The target was a SnoaL-like domain-containing protein from Bacteroidota.

Target sequence: MTTQQAIMTTQEVAARFNELAQQEKWFQIQEELFAGNVKSIDPVNSPYMGYAEGKEAVRQKGEEFVSRITDLHRAYTSEPIVTGNHFAVTRELEITVQPHGRIQMNEIMLYEVKDGQIISEQFFY

Starting binder sequence: DEYLRREAEQIEREHARLFRSGRRLVEENPGADPRSLENFVEEVYEARLKVLEREAERVRRARR

A model of the two together, with the target as the first chain:
């Protein structure tokens, strides 16, 4: 894709991400900021979610997991740390979710930016 | 069709329960932004409806 229009810097992408994340608007983050070919990477043996590629598949992966949440106990997302073409946040989430029951996910979320869009998200937990 | 109606009713009941959980979190953490908790609950609700819609479409295609 070639364009002569202004493209957000990594800092600007992280700032918009943070604005939405602090409001718990996670699907809007995907809608606004994810590239069409985005990759979503969970730990290799995750009992919760797996790898997905492509904006629609990544959206459905999130929807499938979130749809199984039956209770919220705690939610927190840090301000981003930005360097080069990456930014990262920590996320502390305690939920009850089928079929796992009450779990606590404390994770680092790492995002790679290219051409003003997020091209990968990777979760460490 | 009866399956979809029952599932939609369950989604509405779960939505009310999730809302109560968010209120509890706000009450226990008075600095928390209640709008963010409402948005969390709305995303759960939206996700459940999307999953139900995909299931309904899959059932219709299987019956052709």
């Amino acid at each position: 894709m070639t364009t002569q229009q202004a493209i957000m810097t990594t800092q600007e992408v992280a700032a918009r991400f943070n604005e939405l994340a602090q409001q718990e608007k996670w699907f809007q983050i995907q809608e606004e900021l994810f590239a069409g070919n985005v990759k979503s990477i969970d730990p290799v043996n995750s009992p919760y979610m797996g790898y997905a590629e492509g904006k629609e598949a990544v959206r459905q992966k999130g929807e499938e997991f979130v749809s199984r949440i039956t209770d919220l106990h705690r939610a927190y997302t840090s301000e981003p740390i930005v360097t080069g073409n990456h930014f990262a946040v920590t996320r502390e989430l305690e939920i009850t979710v089928q079929p796992h029951g009450r779990i606590q996910m404390n994770e680092i979320m790492l995002y790679e930016v290219k051409d003003g869009q997020i091209i990968s998200e990777q979760f460490f937990y | 069709d009866e399956y979809l109606r029952r599932e939609a009713e369950q989604i509405e009941r779960e939505h009310a329960r999730l809302f109560r959980s968010g209120r509890r979190l706000v009450e226990e953490n008075p600095g928390a932004d209640p709008r963010s908790l409402e948005n969390f609950v709305e995303e759960v609700y939206e996700a459940r409806l999307k999953v139900l819609e995909r299931e309904a479409e899959r059932v219709r295609r299987a019956r052709r």

Nothing here was measured: all structures and effects on binding were computed predictions.

## Trial 1: L18I

Leu18, in the binder's first helix, lay against target Thr70 and Asp71. The L18I variant was predicted to bind about as tightly as the starting design, which remained the running best. Ile18 kept only the Thr70 contact, so an equally large hydrophobic side chain seemed adequate even without reaching Asp71.

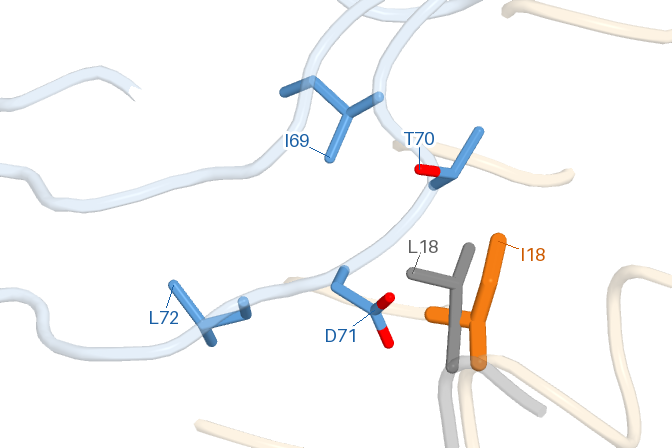
L18I, with the old side chain in gray, the new one in orange, and target Ile69, Thr70, Asp71 and Leu72 in blue. Each close-up shows one of several predicted models, with close polar atoms joined by dashes; a bond that most other predictions lack is treated as absent in the text.

## Trial 2: V44E+V51M

In the binder's second helix, Val44 touched target Val66 and Ile69, while Val51 touched target Glu64 and Ser67. Carrying V44E+V51M, the binder was severely impaired in predicted binding. It could not be placed reliably on the target. Pushing a charged glutamate against two hydrophobic residues was a plausible cause, although neither swap was tried alone.

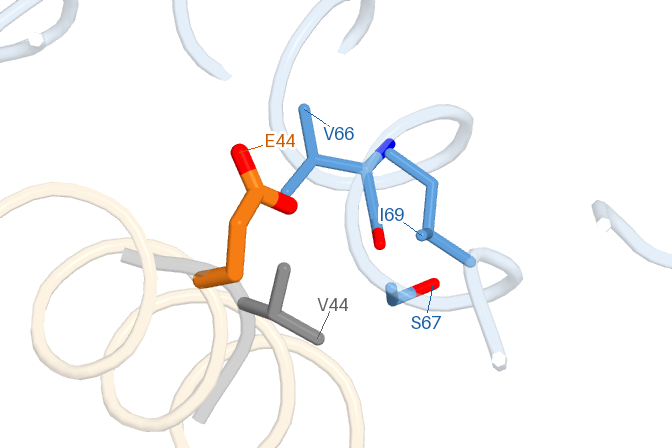
V44E superimposed on the earlier pose, beside target Val66, Ser67 and Ile69.

## Trial 3: F40L+E43R

Binder Phe40 nestled among target Glu24, Ile69, Leu72 and Leu93. Binder Glu43 lay along target Lys25, Trp26 and Phe27, hydrogen bonding to the backbone of the latter two. The computed outcome of F40L+E43R was a large loss of binding, and no trustworthy arrangement emerged. Leucine fills less space than phenylalanine, and arginine cannot accept hydrogen bonds from backbone amides as glutamate does, so either swap could have been responsible.

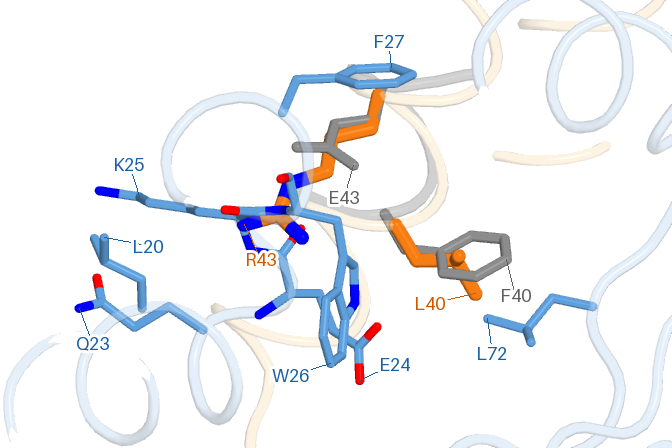
F40L+E43R overlaid on the earlier pose, with target residues including Glu24, Trp26, Phe27 and Leu72.

## Trial 4: R48K+K50R

Binder Arg48 hydrogen bonded to the backbone of target Ser67 and Ile69, and binder Lys50 rested on target Glu63. The R48K+K50R variant was predicted to bind far more tightly and became the running best. Lys48 preserved both backbone bonds, while Arg50 added a salt bridge to Glu63, despite sitting near the target's positively charged Arg59. That bridge may have helped, but the contributions of the two swaps could not be separated.

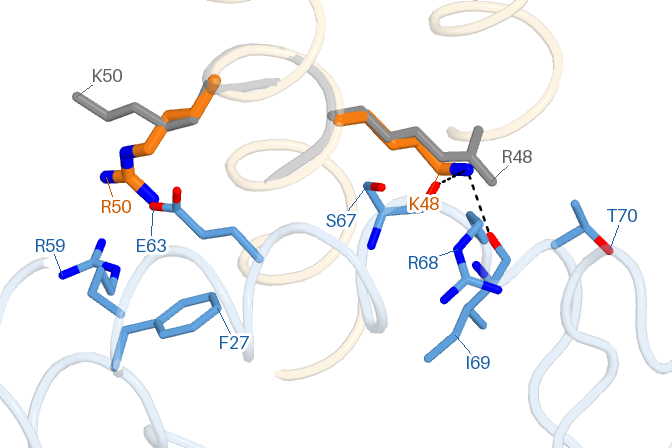
R48K+K50R, with target residues including Arg59, Glu63, Ser67 and Ile69.

## Trial 5: L18A

Binder Leu18 still leaned on target Thr70 and Asp71. With L18A, modelled binding was greatly impaired relative to the running best. Ala18 made no lasting contact with the target. Since isoleucine had been tolerated, this position probably needed enough side chain to span the gap, which a methyl group could not supply.

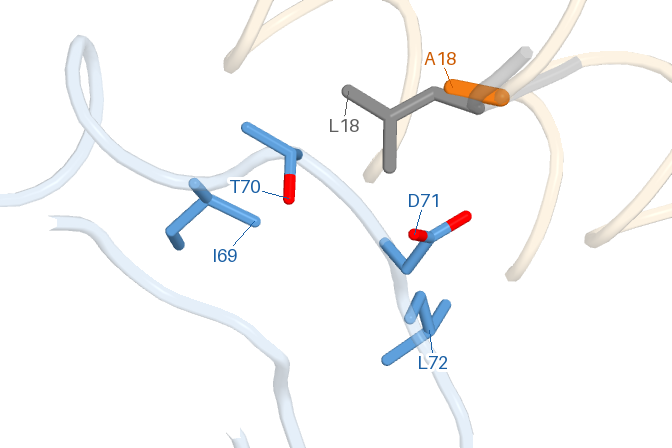
L18A beside target Ile69, Thr70, Asp71 and Leu72.

## Trial 6: E14N+L18V

Binder Glu14 and Leu18 both touched target Thr70, and Leu18 also reached target Asp71. The predicted outcome of E14N+L18V was a loss of binding. Asn14 made no steady contact and Val18 retained only Thr70, which binder Arg17 now touched too. Shortening both side chains probably loosened this patch, though the share of each swap was unknown.

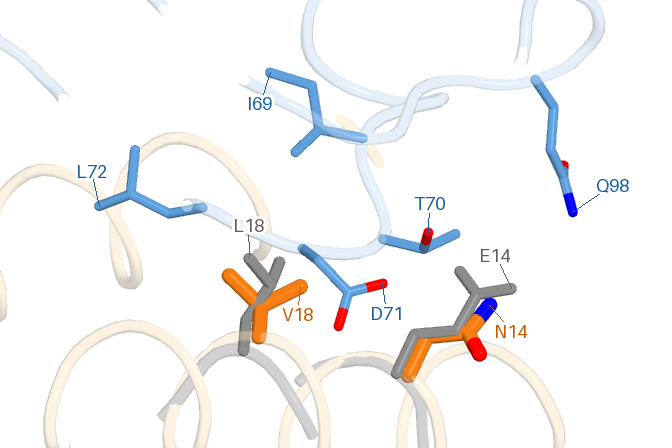
E14N+L18V, with target residues including Thr70, Asp71 and Gln98.

## Trial 7: A47K+R54Q

Binder Ala47 sat among target Phe27, Glu63, Val66 and Ser67. Binder Arg54 touched target Gln60 and formed salt bridges with target Glu63 and Glu64. The A47K+R54Q variant was expected to bind far less tightly than the running best. Its placement was too uncertain to assign contacts. Lysine may have been too long for alanine's enclosed site, and neutral glutamine could not have maintained the salt bridges.

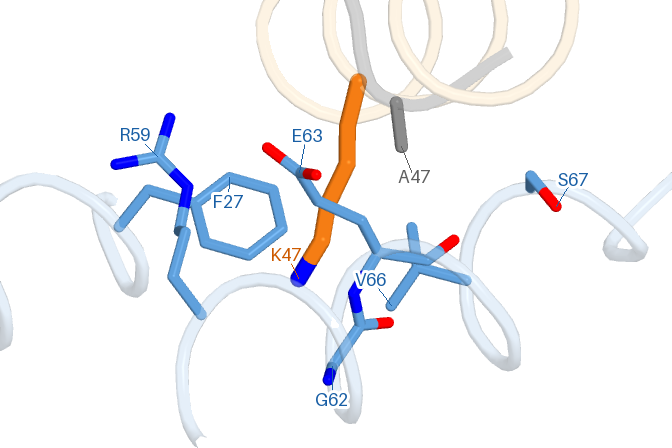
A47K mapped onto the earlier pose, with target residues including Phe27, Glu63, Val66 and Ser67.

## Trial 8: R24P

Arg24, in the binder's first helix, had no persistent partner on the target. Carrying R24P, the binder was impaired in predicted binding. Pro24 had no partner either. Proline lacks the amide hydrogen needed for helical hydrogen bonding, so it may have disturbed the helix that presented neighbouring interface residues.

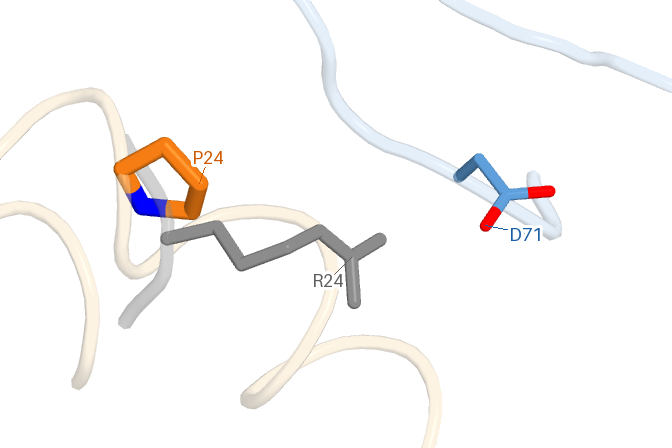
R24P shown with target Asp71.

## Trial 9: S21R

Binder Ser21 hydrogen bonded to the backbone of target Leu72. S21R brought no real change in computed binding and was not kept. Arg21 gave up that bond for a salt bridge with target Asp71, while binder Arg17 gained a hydrogen bond to the backbone of target Thr70. The exchange appeared roughly even, perhaps because exposed salt bridges compete with water.

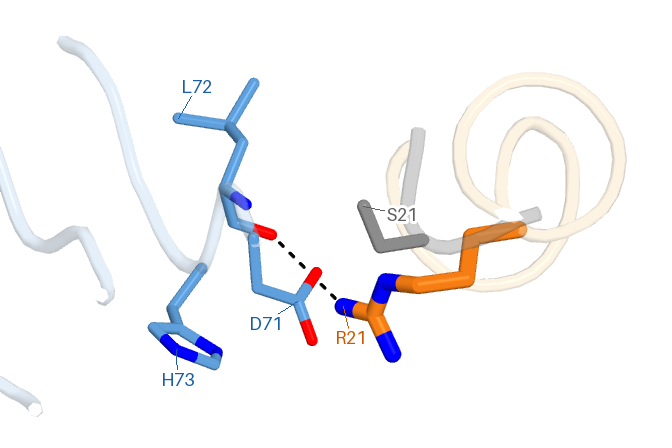
S21R next to target Asp71, Leu72 and His73.

## Trial 10: K48T+R50W

Binder Lys48 bonded to the backbone of target Ser67 and Ile69, and binder Arg50 paired with target Glu63. The K48T+R50W variant was predicted to bind much more weakly than the running best, and the model found no dependable position for it. Threonine was probably too short to reach those carbonyls, while tryptophan replaced a complementary charge with a bulky ring. Either or both could have mattered.

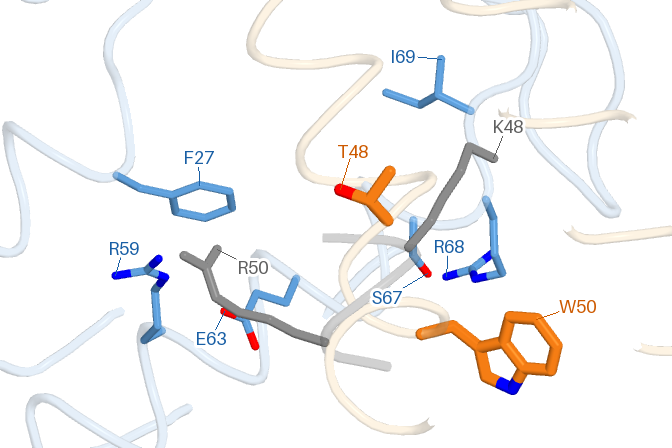
K48T+R50W superimposed on the earlier pose, with target residues including Arg59, Glu63, Ser67 and Ile69.

## Trial 11: N29D

Asn29 lay in the loop between the binder's helices, without steady target contact. Carrying N29D, the binder improved in predicted binding and became the running best. Asp29 also stayed off the target. Elsewhere, binder Arg17 gained contact with target Thr70, and binder Ala47 lost contact with target Val66. These shifts did not clearly explain the gain, which might have come through loop shape or overall charge.

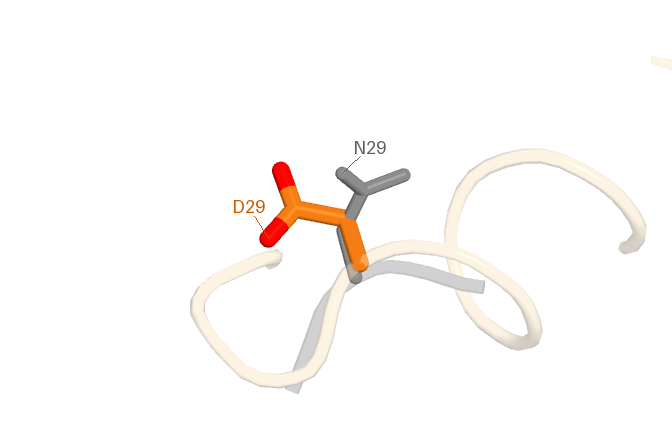
N29D, with no target residue near enough to be drawn.

## Trial 12: S36A+L37V

Early in the binder's second helix, Ser36 rested against target Gln23 and Leu37 grazed target Leu72. The modelled outcome of S36A+L37V was a gain in binding, and both swaps joined the running best. The new residues kept the same contacts, while binder Phe40 regained packing against target Ile69. Alanine's preference for helices or a subtle repacking might have helped, but neither swap was isolated.

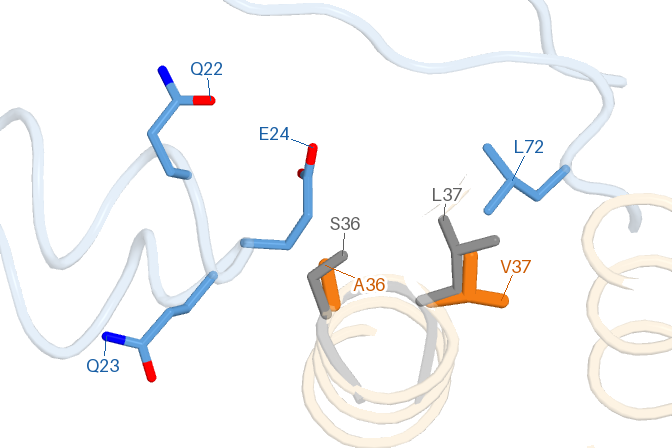
S36A+L37V beside target Gln22, Gln23, Glu24 and Leu72.

## Trial 13: E46I

Binder Glu46 formed a salt bridge with target Arg59. The E46I variant was predicted to bind about as tightly as the running best and was set aside. Ile46 had no consistent target contact, suggesting that this salt bridge had contributed little on balance.

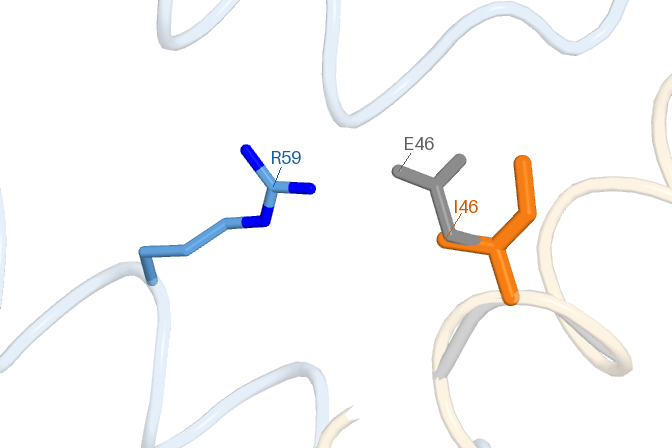
E46I shown with target Arg59.

## Trial 14: R17Q+A47S

Binder Arg17 touched target Thr70 and formed a salt bridge with target Asp71, while binder Ala47 met target Phe27, Glu63 and Ser67. With R17Q+A47S, computed binding was essentially unchanged, and the running best stood. Gln17 hydrogen bonded to Asp71, and Ser47 traded Phe27 for target Val66. A neutral hydrogen bond donor and another small residue apparently sufficed, although opposing effects could have cancelled.

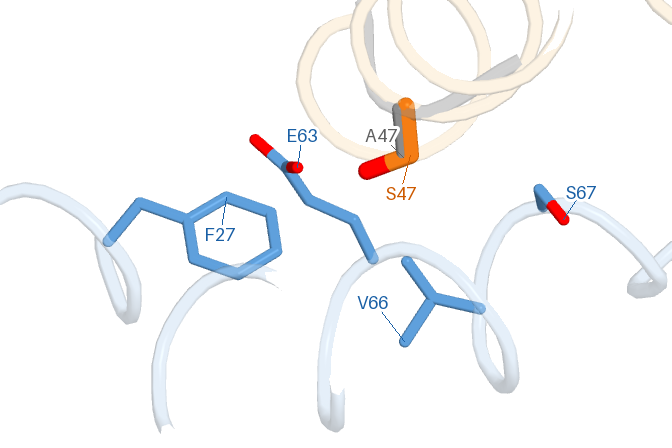
A47S among target Phe27, Glu63, Val66 and Ser67.

## Trial 15: R50H

Binder Arg50 formed a salt bridge with target Glu63, close to target Arg59. R50H produced no real change in predicted binding and was not carried forward. His50 hydrogen bonded to Glu63, while binder Val51 and Arg54 lost their contacts with target Glu64. Keeping a polar bond to Glu63 while easing repulsion from Arg59 may have offset the losses.

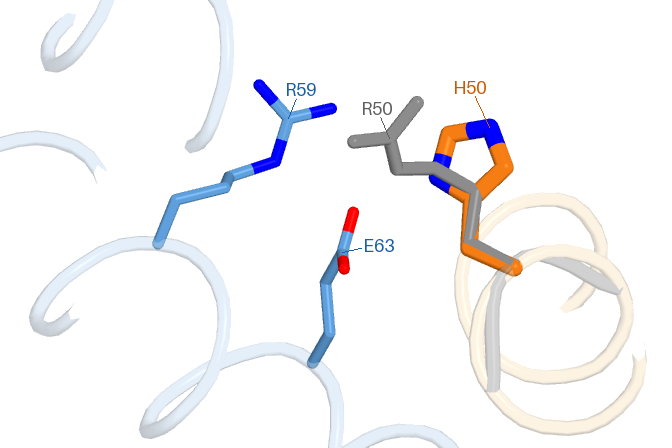
R50H next to target Arg59 and Glu63.

## Trial 16: R35E

Arg35, in the binder's second helix, made no sustained target contact. The R35E variant was expected to bind about as tightly as the running best, which stayed in place. Glu35 likewise found no partner, probably explaining why even a charge reversal was tolerated.

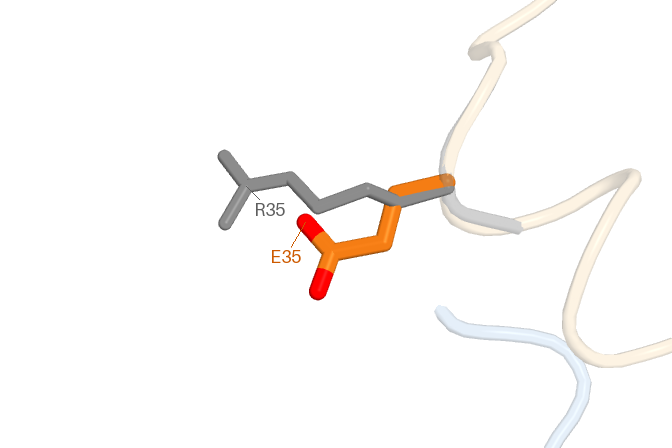
R35E, with no target residue close enough to show.

## Trial 17: E14R+A36R

Binder Glu14 touched target Thr70 and hydrogen bonded to target Gln98, while binder Ala36 lay against target Gln23. Carrying E14R+A36R, the binder was strongly impaired in modelled binding. Yet both arginines retained those contacts, and Arg36 added a salt bridge to target Glu24 and a hydrogen bond to the backbone of target Ala75. The contacts did not explain the loss, though confining two long, charged side chains might have been costly.

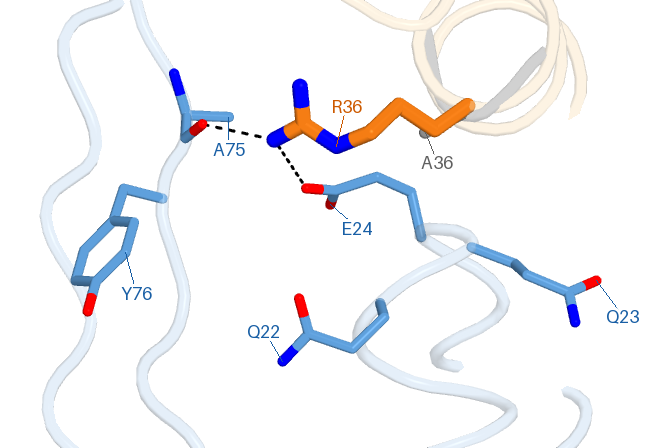
A36R, with target residues including Gln23, Glu24 and Ala75.

## Trial 18: V26L+K48A

Binder Val26 had no regular target contact, whereas binder Lys48 held the backbone of target Ser67 and Ile69. The predicted outcome of V26L+K48A was a large loss of binding. Neither new residue engaged the target steadily, the binder shifted, and its first helix lost contacts with target Thr70 and Asp71. Removing the lysine's hydrogen bonds seemed the likelier cause, but an effect of V26L could not be excluded.

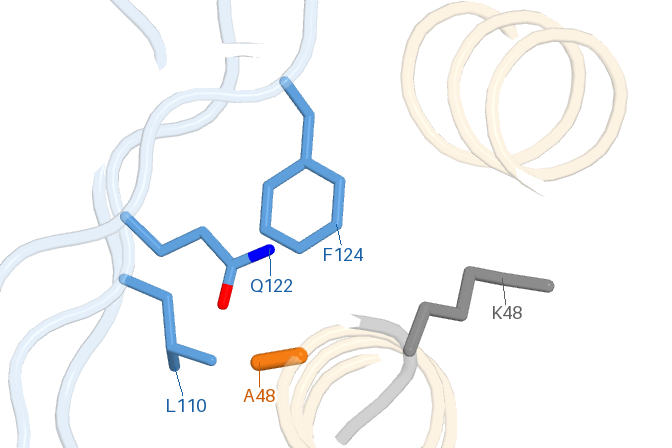
K48A, with the old binder overlaid on the new pose, near target Leu110, Gln122 and Phe124.

## The best design

The best design carried N29D+S36A+L37V+R48K+K50R. It was predicted to bind far more tightly than the starting design, with a confidently modelled interface.

Final binder sequence: DEYLRREAEQIEREHARLFRSGRRLVEEDPGADPRAVENFVEEVYEAKLRVLEREAERVRRARR

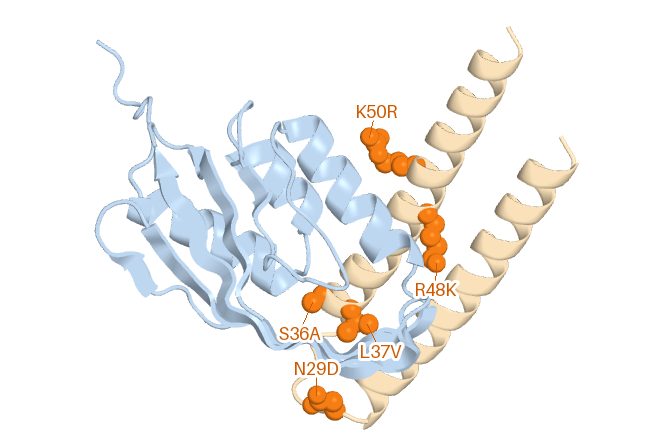
The whole final complex, with the target in pale blue, the binder in pale orange and side chains that differ from the start as orange spheres.

## What this target wants from a binder

The predictions favored a second helix with hydrophobic Phe40 and Val44 covering the target patch formed by Val66, Ile69, Leu72 and Leu93. On either side, binder Glu43 accepted hydrogen bonds from the backbone of target Trp26 and Phe27, and binder Lys48 donated them to the backbone of target Ser67 and Ile69. Binder position 47 suited a small residue, and positions 50 and 54 suited hydrogen bond donors or positive charges facing target Glu63 and Glu64. Most of these preferences were inferred from paired swaps.

On the first helix, the predictions favored leucine or isoleucine at position 18 against target Thr70, with polar side chains at 17 and 21 facing target Asp71 and Leu72. Binder Asp29 and the Ala36 and Val37 pair were also favored, while positions 35 and 46 tolerated very different chemistry.

The predictions argued against proline in the first helix and alanine at position 18. Less certainly, they disfavored charge at binder position 44, bulk at 47, short side chains at 48, and the combinations F40L+E43R and E14R+A36R.